Antibody side chains against a YkgJ family protein

A glutamate stands out on one strand of the target, a YkgJ family cysteine cluster protein from Faecalibacterium. In the starting antibody Fv, arginines pair with its charge while a phenylalanine and a leucine rest against it. All structures and binding effects here are computed, not measured, and may be mistaken.

Target sequence: MTEIFAPLFRHFSAIEELQKPYTLIYAMEPGDKACQLTVCRTGCNGCCDSLLLGQPPQRCYSLLRYLYENGVQPEVWRDIITEFYTPEDENGKGGVICER

Starting Fv: VH: EVQLVESGGGLVQPGGSLRLSCAASGFWLIISNINWVRQAPGKGLEWVGEIASVRFGSTTHYAESVKGRFTISRDDSKNSLYLQMNSLKTEDTAVYYCARLQKSTGPRSSYLLDRQPWGQGTTVTVSS VL: DIVMTQTPLSLSVTPGQPASISCKSSQSLLHSNGKNYLNWVLQKPGQSPQRLIYEASNRYSGVPDRFSGSGSGTDFTLKISRVEAEDVGVYYCMQSYSLLTFGQGTKLEIK

Modelled complex:
């Protein structure tokens, strides 16, 4: 079952004088009570961000695939996630849930 | 249910070569930092090298004692990594472990920092 | 390279009594994010290493609460409040601030 949550890769070609090539990587690791979602952009303007989401793995992966299909960048992915779910508190399994 | 399993150990003569494998289950190596650590008979733990997650460019680093002789590589399609050992010496005789290291360098703690397994080890003996 | 020095290298403890192991690093392990990248690992006889403590004081899942880690910067301590027979083995501190470096190990025995 964990094999079906493979990382997703979105490759972007160079656009002369406008865009250097880069890859977006969307990855998930399911845990006992939360999934760790990671969005990375490679290249000289590289950026990675990770968060914990307290939802079933299938639901988390569906959301990750949605981000992948829309080429969502690391800088804005949290805004999109919070439209659907509240990220898990950093103090572990019983921490305070951020209000939105 | 995270697991690492090493294989490929054996007996080899000095100057020979051997390739160790480390297979992961329950997590993806491409987003993990994986380290090779060895333990000579009756000795302590010694770091051998690492391959960093894609977040850090999948860069490799090696202990001075193995630099130029050992190479770490990763096959993401098989969720496996390898330690190619060349020009082996008797002092390379050890049990070799692969181990996952996860650390957060940002202000947020990762809940999954508690998923950093060690493998069970594979034995390499370099002897005439 | 960051050098890790453990004391003592051997420790013999009566069951039920406390134990304390010191680990000193040649450089500060305190990152600008406020975390100390110091780990404790136990290798029981005949077994592979297992993780006990990460980030100086956080226990791994399944590690009994009689194990506690403390310290910051260059000085760290692992304490076992009440040693049990299953605690025998070799304890290593390991820095993960810059690559990895292990202490020499502390062998814990029951007397």
């Amino acid at each position: 079952m964990t094999e079906i949550f493979a990382p997703l890769f979105r490759h972007f070609s160079a656009i002369e004088e406008l865009q250097k090539p880069y890859t977006l990587i969307y990855a998930m690791e399911p845990g006992d009570k939360a999934c760790q979602l990671t969005v990375c952009r490679t290249g000289c303007n590289g950026c990675c961000d990770s968060l914990l989401l307290g939802q079933p793995p299938q639901r988390c992966y569906s959301l990750l695939r949605y981000l992948y299909e829309n080429g969502v960048q690391p800088e804005v992915w949290r805004d999109i996630i919070t439209e659907f779910y509240t990220p898990e508190d950093e103090n572990g399994k019983g921490g305070v849930i951020c209000e939105r | 249910e995270v697991q690492l399993v090493e294989s490929g150990g054996g007996l080899v003569q000095p100057g020979g070569s051997l390739r160790l494998s480390c297979a992961a289950s329950g997590f993806w190596l491409i987003i993990s930092n994986i380290n090779w650590v060895r333990q000579a008979p009756g000795k302590g733990l010694e770091w051998v090298g690492e391959i960093a997650s894609v977040r850090f460019g999948s860069t490799t680093h090696y202990a001075e004692s193995v630099k130029g002789r050992f190479t770490i590589s990763r096959d993401d399609s098989k969720n496996s990594l390898y330690l190619q050992m060349n020009s082996l010496k008797t002092e390379d005789t050890a049990v070799y472990y692969c181990a996952r290291l996860q650390k957060s360098t940002g202000p947020r703690s990762s809940y999954l920092l508690d998923r950093q397994p060690w493998g069970q080890g594979t034995t390499v003996t370099v002897s005439s | 390279d960051i050098v890790m020095t453990q004391t003592p290298l051997s420790l013999s403890v009566t069951p039920g009594q406390p134990a304390s192991i010191s680990c000193k690093s040649s450089q500060s392990l305190l990152h600008s994010n406020g975390k100390n990248y110091l780990n404790w690992v136990l290798q029981k006889p005949g077994q592979s290493p297992q993780r006990l403590i990460y980030e100086a004081s956080n226990r791994y899942s399944g590690v009994p609460d009689r194990f506690s880690g403390s310290g910051s910067g260059t000085d760290f301590t692992l304490k076992i409040s009440r040693v049990e027979a299953e605690d025998v083995g070799v304890y290593y501190c390991m820095q993960s601030y810059s690559l990895l470096t292990f202490g020499q190990g502390t062998k814990l025995e029951i007397k």

Binder residues carry H: for the heavy chain or L: for the light chain; target residues, such as that glutamate, Glu29, have no prefix. Numbering runs sequentially along each chain, not by an antibody scheme. Each variant is built on and compared with the reference, the best design so far.

1. What do H:Phe27Val and H:Arg55Lys do together? Prediction: binding is essentially unchanged, and the starting design remains the reference. In CDR-H1, the smaller valine gives up the phenylalanine's contact with Glu29, and H:Leu112 and H:Arg115 also stop packing there. In CDR-H2, lysine keeps the positive charge but lies against Ser50 instead of Cys48. Some packing around Glu29 thus appears dispensable.

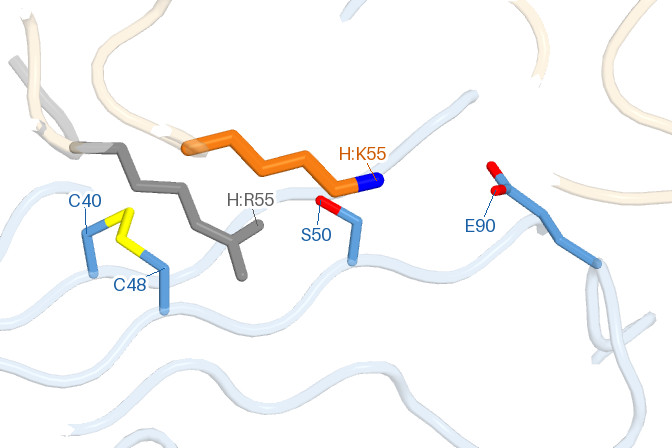
H:Arg55Lys, with the old side chain gray, the new one orange, and target residues Cys40, Cys48, Ser50 and Glu90 blue. Only one of the repeated predictions is pictured each time, with dashes for its possible hydrogen bonds; only those that persist from model to model count as bonds in the text.

2. How does a variant with H:Gly26Trp, H:Val54Leu and H:Leu112Lys fare? Prediction: it ranks far lower. In the reference, H:Gly26 grazes Thr2 and Glu29, H:Val54 rests on Ile25, and H:Leu112 lies against Glu29 and Gln36. The variant cannot be placed reliably, so its contacts are unknown. Added bulk or a charge in place of leucine could be responsible.

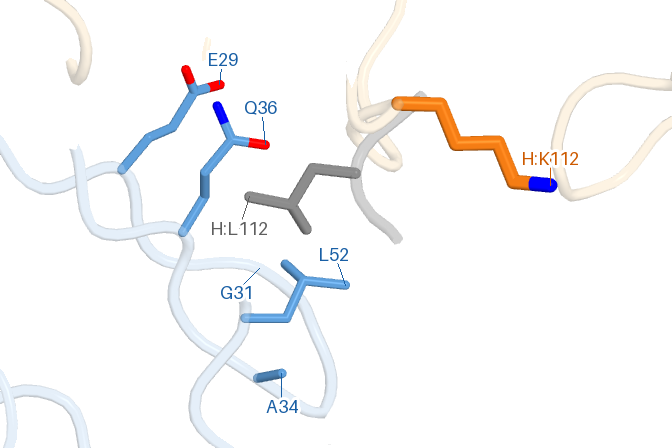
H:Leu112Lys beside target residues Glu29, Gln36 and Leu52.

3. What follows from H:Val54Leu, H:Gln102Tyr and L:Leu99Pro? Prediction: the variant is expected to be a weaker binder. Of these positions, only H:Val54 has a steady target contact, with Ile25, and no dependable pose emerges afterwards. Leucine may be too long there, but the other swaps could reshape CDR-H3 or CDR-L3, particularly as proline restricts the backbone.

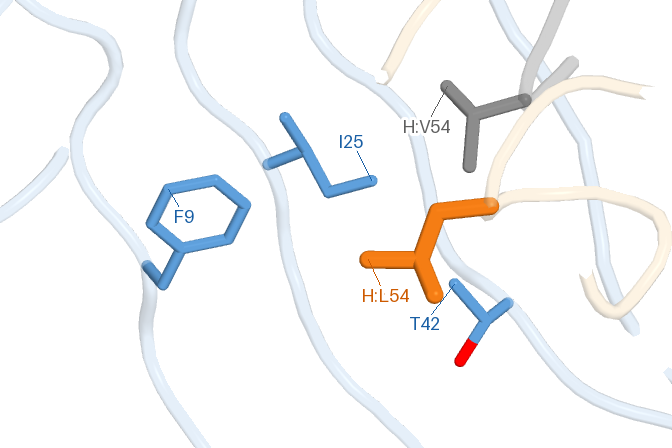
H:Val54Leu near target residues Phe9, Ile25 and Thr42.

4. What is the effect of H:Ile31Phe with H:Arg100Lys? Prediction: the pair is predicted to impair binding. Beforehand, H:Ile31 sits on Ala27 and H:Arg100 forms a salt bridge with Glu29; the new arrangement is uncertain. A ring may crowd the space over Ala27, and lysine, though still positive, lacks arginine's reach and broad hydrogen-bonding tip.

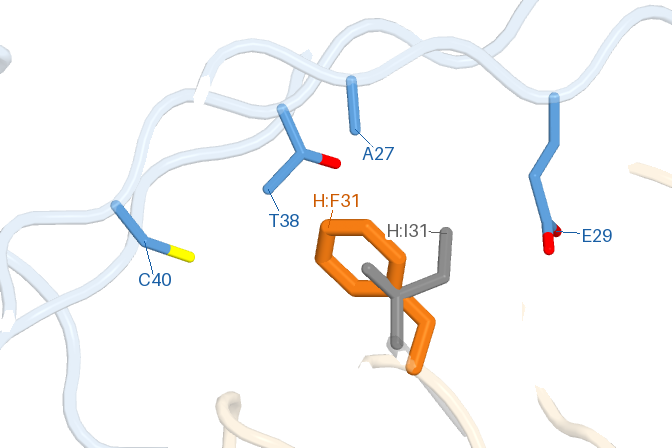
H:Ile31Phe with target residues Ala27, Glu29, Thr38 and Cys40.

5. Where do H:Ile30Phe, H:Val54Leu and H:Arg115Tyr leave the design? Prediction: it ranks much lower. The original side chains meet Phe9, Ile25 and Glu29, respectively, and the variant has no trustworthy pose. Tyrosine cannot reproduce the salt bridge from H:Arg115 to Glu29. H:Val54Leu again accompanies a decline, but never alone, so its share is unknown.

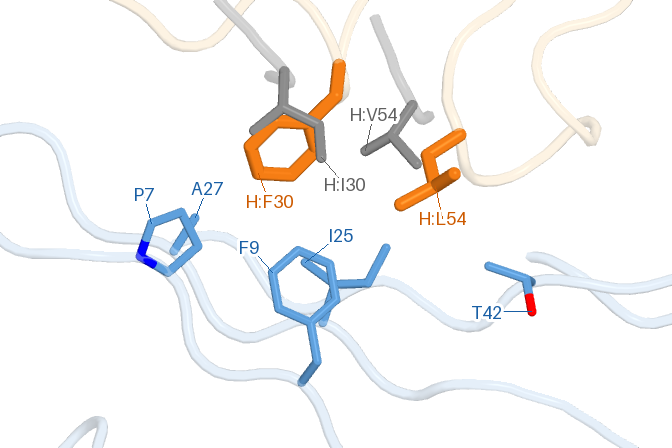
H:Ile30Phe and H:Val54Leu near target residues Pro7, Phe9 and Ile25.

6. What happens with H:Trp28Ile and H:Tyr111Arg? Prediction: the predicted effect is strongly negative. H:Trp28 spreads across Thr2, Glu3, Phe5, Ala6 and Pro7 and hydrogen bonds to the Phe5 backbone, while H:Tyr111 leans on Leu52. The new contacts are unresolved, but isoleucine offers less surface and no side-chain hydrogen bond, and arginine would bring charge toward a nonpolar partner.

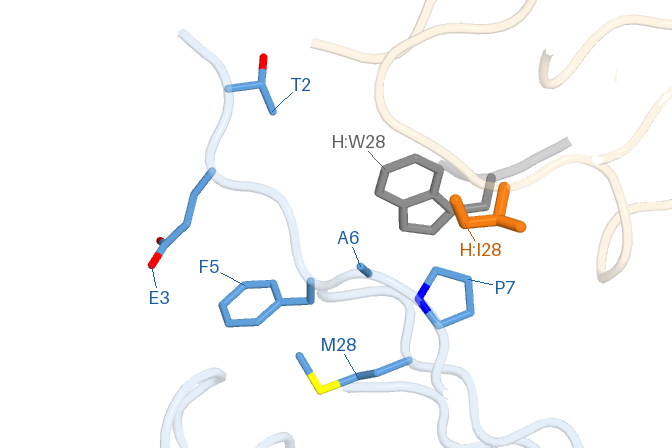
H:Trp28Ile alongside target residues Thr2, Glu3, Phe5, Ala6 and Pro7.

7. How do H:Trp28Tyr and H:Leu112Thr compare with the reference? Prediction: they are predicted to diminish binding. With no reliable pose, the explanation is tentative. Tyrosine stays aromatic but may cover the loop around Phe5 less fully than tryptophan, and the short, polar threonine may not reach across Glu29 and Gln36 as leucine does.

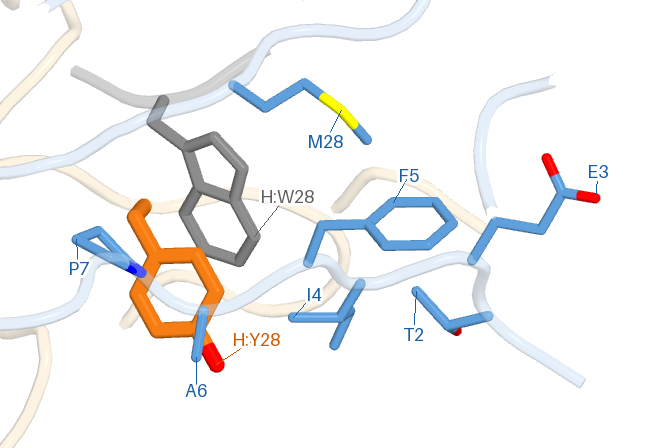
H:Trp28Tyr beside the target stretch from Thr2 to Pro7.

8. What comes of H:Val54Trp, H:Arg108Gln and H:Tyr111Glu? Prediction: this variant is expected to be a much weaker binder. Glutamine removes a positive charge close to the target's Arg78, which in principle eases repulsion. Any benefit may be outweighed by a bulky tryptophan at Ile25 or a carboxylate replacing the ring on Leu52, though the modelled complex is too uncertain to tell.

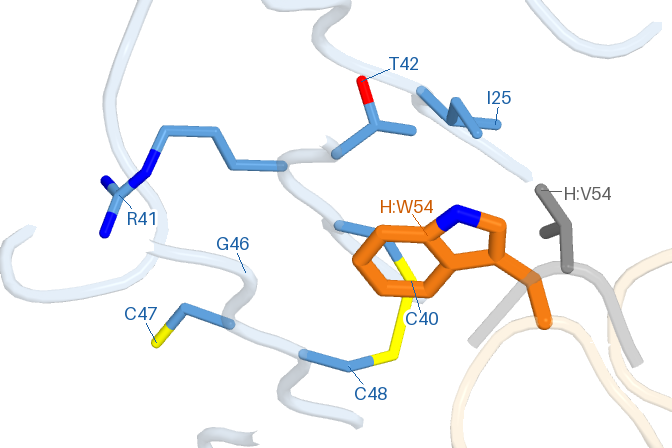
H:Val54Trp among target residues Ile25, Cys40, Thr42 and Cys48.

9. What happens with H:Arg55Gln and H:Gln116Tyr? Prediction: the pair is predicted to improve binding, and this variant becomes the reference. H:Gln55 rests on Ile25 and Cys40, whereas arginine lay on Cys48. H:Tyr116 hydrogen bonds to Gln36 from a position that had no steady contact. The binder also shifts: H:Ile31 reaches Pro7, H:Phe56 meets Cys48, and H:Arg108 gains a backbone hydrogen bond to Arg78, while H:Trp28 loses its bond to Phe5 and H:Ile30 its packing with Phe9. Either swap could drive the gain.

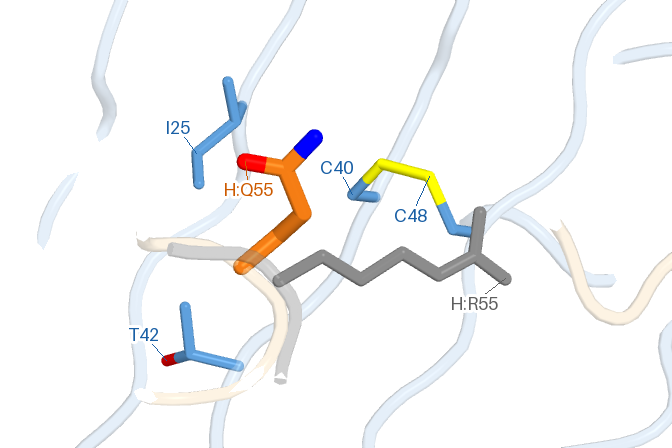
H:Arg55Gln near target residues Ile25, Cys40 and Cys48, with the old binder laid onto the new pose.

10. What do H:Gly106Ser, H:Pro107Arg and H:Arg115Tyr do? Prediction: the variant ranks far below the new reference. There, H:Gly106 bonds backbone to backbone with Cys48, H:Pro107 brushes Lys93, Gly95 and Ile97, and H:Arg115 engages both Glu29 and the Pro30 backbone. No clear pose results from the swaps. Replacing glycine and proline may distort CDR-H3, and tyrosine again removes a charge paired with Glu29.

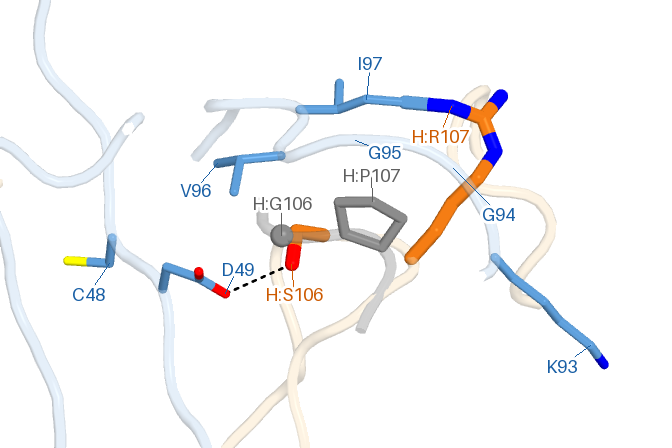
H:Gly106Ser and H:Pro107Arg with target residues Cys48, Asp49 and Lys93 to Ile97.

11. How does H:Lys103Asn combine with H:Tyr111Leu? Prediction: together they are predicted to diminish binding sharply. H:Lys103 only skims Cys48, whereas H:Tyr111 now lies against Gln36 and Ser50. Leucine may suit those polar neighbours less well than a flat ring bearing a hydroxyl, but the variant's placement is doubtful and the swaps are not separated.

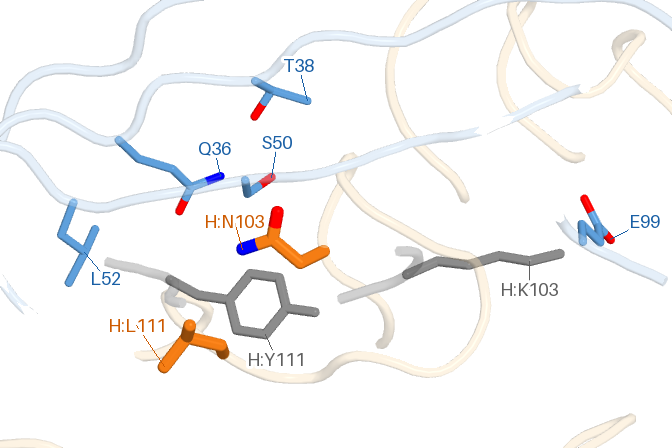
H:Tyr111Leu and H:Lys103Asn near target residues Gln36, Ser50 and Leu52, with the variant laid onto the earlier pose.

12. Where do H:Gln55Tyr, H:Phe56Arg and H:Thr105Trp leave the design? Prediction: it ranks far higher, and all three swaps pass into the reference. H:Tyr55 keeps Ile25 and Cys40 and adds Thr38. H:Arg56 trades contact with Cys48 for a salt bridge to Glu99. Where threonine hydrogen bonded to Cys48 and touched Glu99, H:Trp105 covers Cys48, Asp49 and Glu99, with a hydrogen bond to Ser50 and a backbone one to Glu99. Elsewhere, H:Trp28 regains its Phe5 bond, H:Ile31 meets Glu29 and H:Val54 settles on Ile25. Broader packing and charge pairing plausibly both contribute.

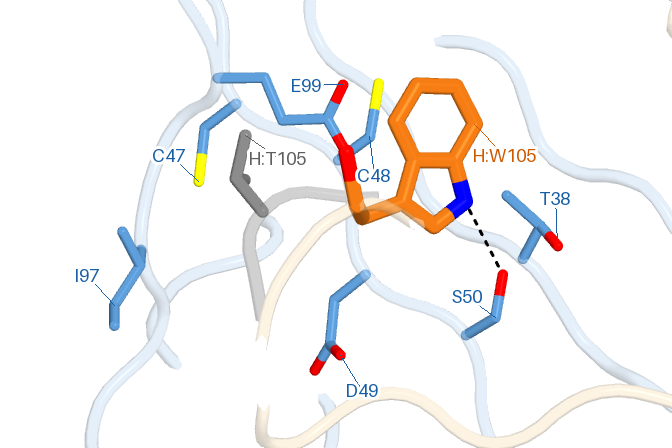
H:Thr105Trp with target residues Cys48, Asp49, Ser50 and Glu99.

13. What follows from H:Tyr55Gln, H:Arg56Phe and H:Pro107Arg? Prediction: the predicted effect is large and negative. H:Gln55 touches Cys40 and Cys48 but not Ile25 or Thr38. H:Phe56 loses the Glu99 salt bridge and rests on the target's Arg100, while H:Arg107 meets Ile97 as proline did. H:Trp105 also comes away from Cys48 and Asp49, and H:Ile31 from Glu29, suggesting that the tryptophan's fit depends on other binder residues.

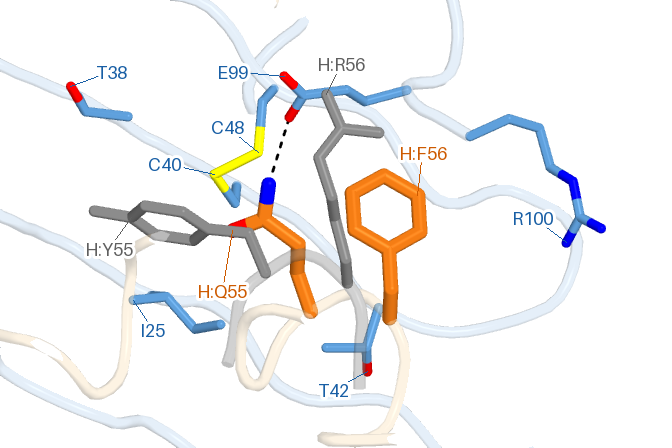
H:Tyr55Gln and H:Arg56Phe among target residues Ile25, Cys40, Cys48, Glu99 and Arg100.

14. What is the effect of H:Ile30Val, H:Tyr55Gln and H:Ser110Leu? Prediction: they are predicted to impair binding greatly. H:Val30 is peripheral, like the isoleucine before it, and H:Gln55 again exchanges Ile25 and Thr38 for Cys48. H:Ser110 bonds to Asp89 and the Ser50 backbone and touches Leu52, but leucine merely grazes Gln36. The binder shifts, parting H:Ile31 from Glu29 and H:Trp105 from Asp49. H:Arg108 escapes the like charge of Arg78, apparently without offsetting these losses.

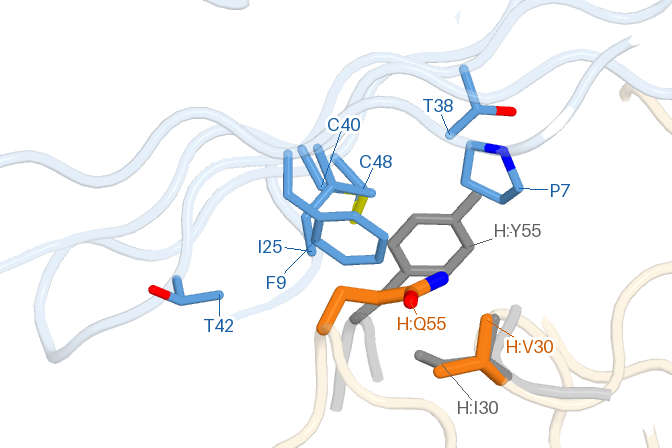
H:Tyr55Gln and H:Ile30Val near target residues Pro7, Phe9, Ile25, Thr38 and Cys40.

15. How does a variant with H:Trp28Leu, H:Arg100Leu and H:Ser109Tyr fare? Prediction: it is expected to be a far weaker binder. Its position on the target is uncertain, but leucines can supply neither the H:Trp28 hydrogen bond to Phe5 nor the H:Arg100 salt bridge to Glu29. Tyrosine may also be too large where H:Ser109 bonds to Asp49 and the Ser50 backbone.

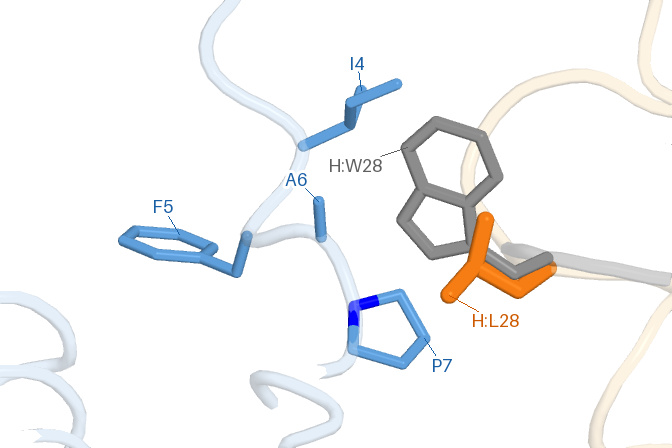
H:Trp28Leu beside target residues Ile4 to Pro7, with the variant laid onto the earlier pose.

The best design is variant 12, which ranks far higher than the start and has a confidently predicted interface. Its net swaps are H:Arg55Tyr, H:Phe56Arg, H:Thr105Trp and H:Gln116Tyr, although H:Tyr116 is no longer among the main contacts.

Final Fv: VH: EVQLVESGGGLVQPGGSLRLSCAASGFWLIISNINWVRQAPGKGLEWVGEIASVYRGSTTHYAESVKGRFTISRDDSKNSLYLQMNSLKTEDTAVYYCARLQKSWGPRSSYLLDRYPWGQGTTVTVSS VL: DIVMTQTPLSLSVTPGQPASISCKSSQSLLHSNGKNYLNWVLQKPGQSPQRLIYEASNRYSGVPDRFSGSGSGTDFTLKISRVEAEDVGVYYCMQSYSLLTFGQGTKLEIK

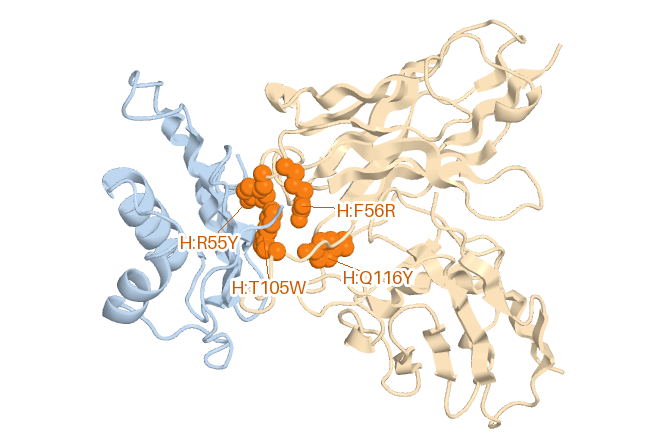
The whole final complex, with the target pale blue, the binder pale orange and the side chains that differ from the start as orange spheres.

For this target, the predictions favor an interface carried by the heavy-chain loops, with aromatic side chains at several points: H:Trp28 on the loop from Phe5 to Pro7, H:Tyr55 across Ile25, Thr38 and Cys40, H:Trp105 over Cys48 and Asp49, and H:Tyr111 against Gln36 and Ser50. They favor arginines opposite the glutamates, H:Arg100 and H:Arg115 at Glu29 and H:Arg56 at Glu99. Between these, they favor aliphatic packing from H:Ile31, H:Val54 and H:Leu112, an intact H:Gly106 and H:Pro107, and small hydrogen-bonding side chains at H:Ser109 and H:Ser110.

The predictions argue against shrinking H:Trp28 or H:Tyr55, enlarging H:Val54 or those serines, making H:Leu112 polar, and replacing H:Tyr111 or the arginines at Glu29. Because every variant combines swaps, each of these preferences is an inference about a position in the company of others.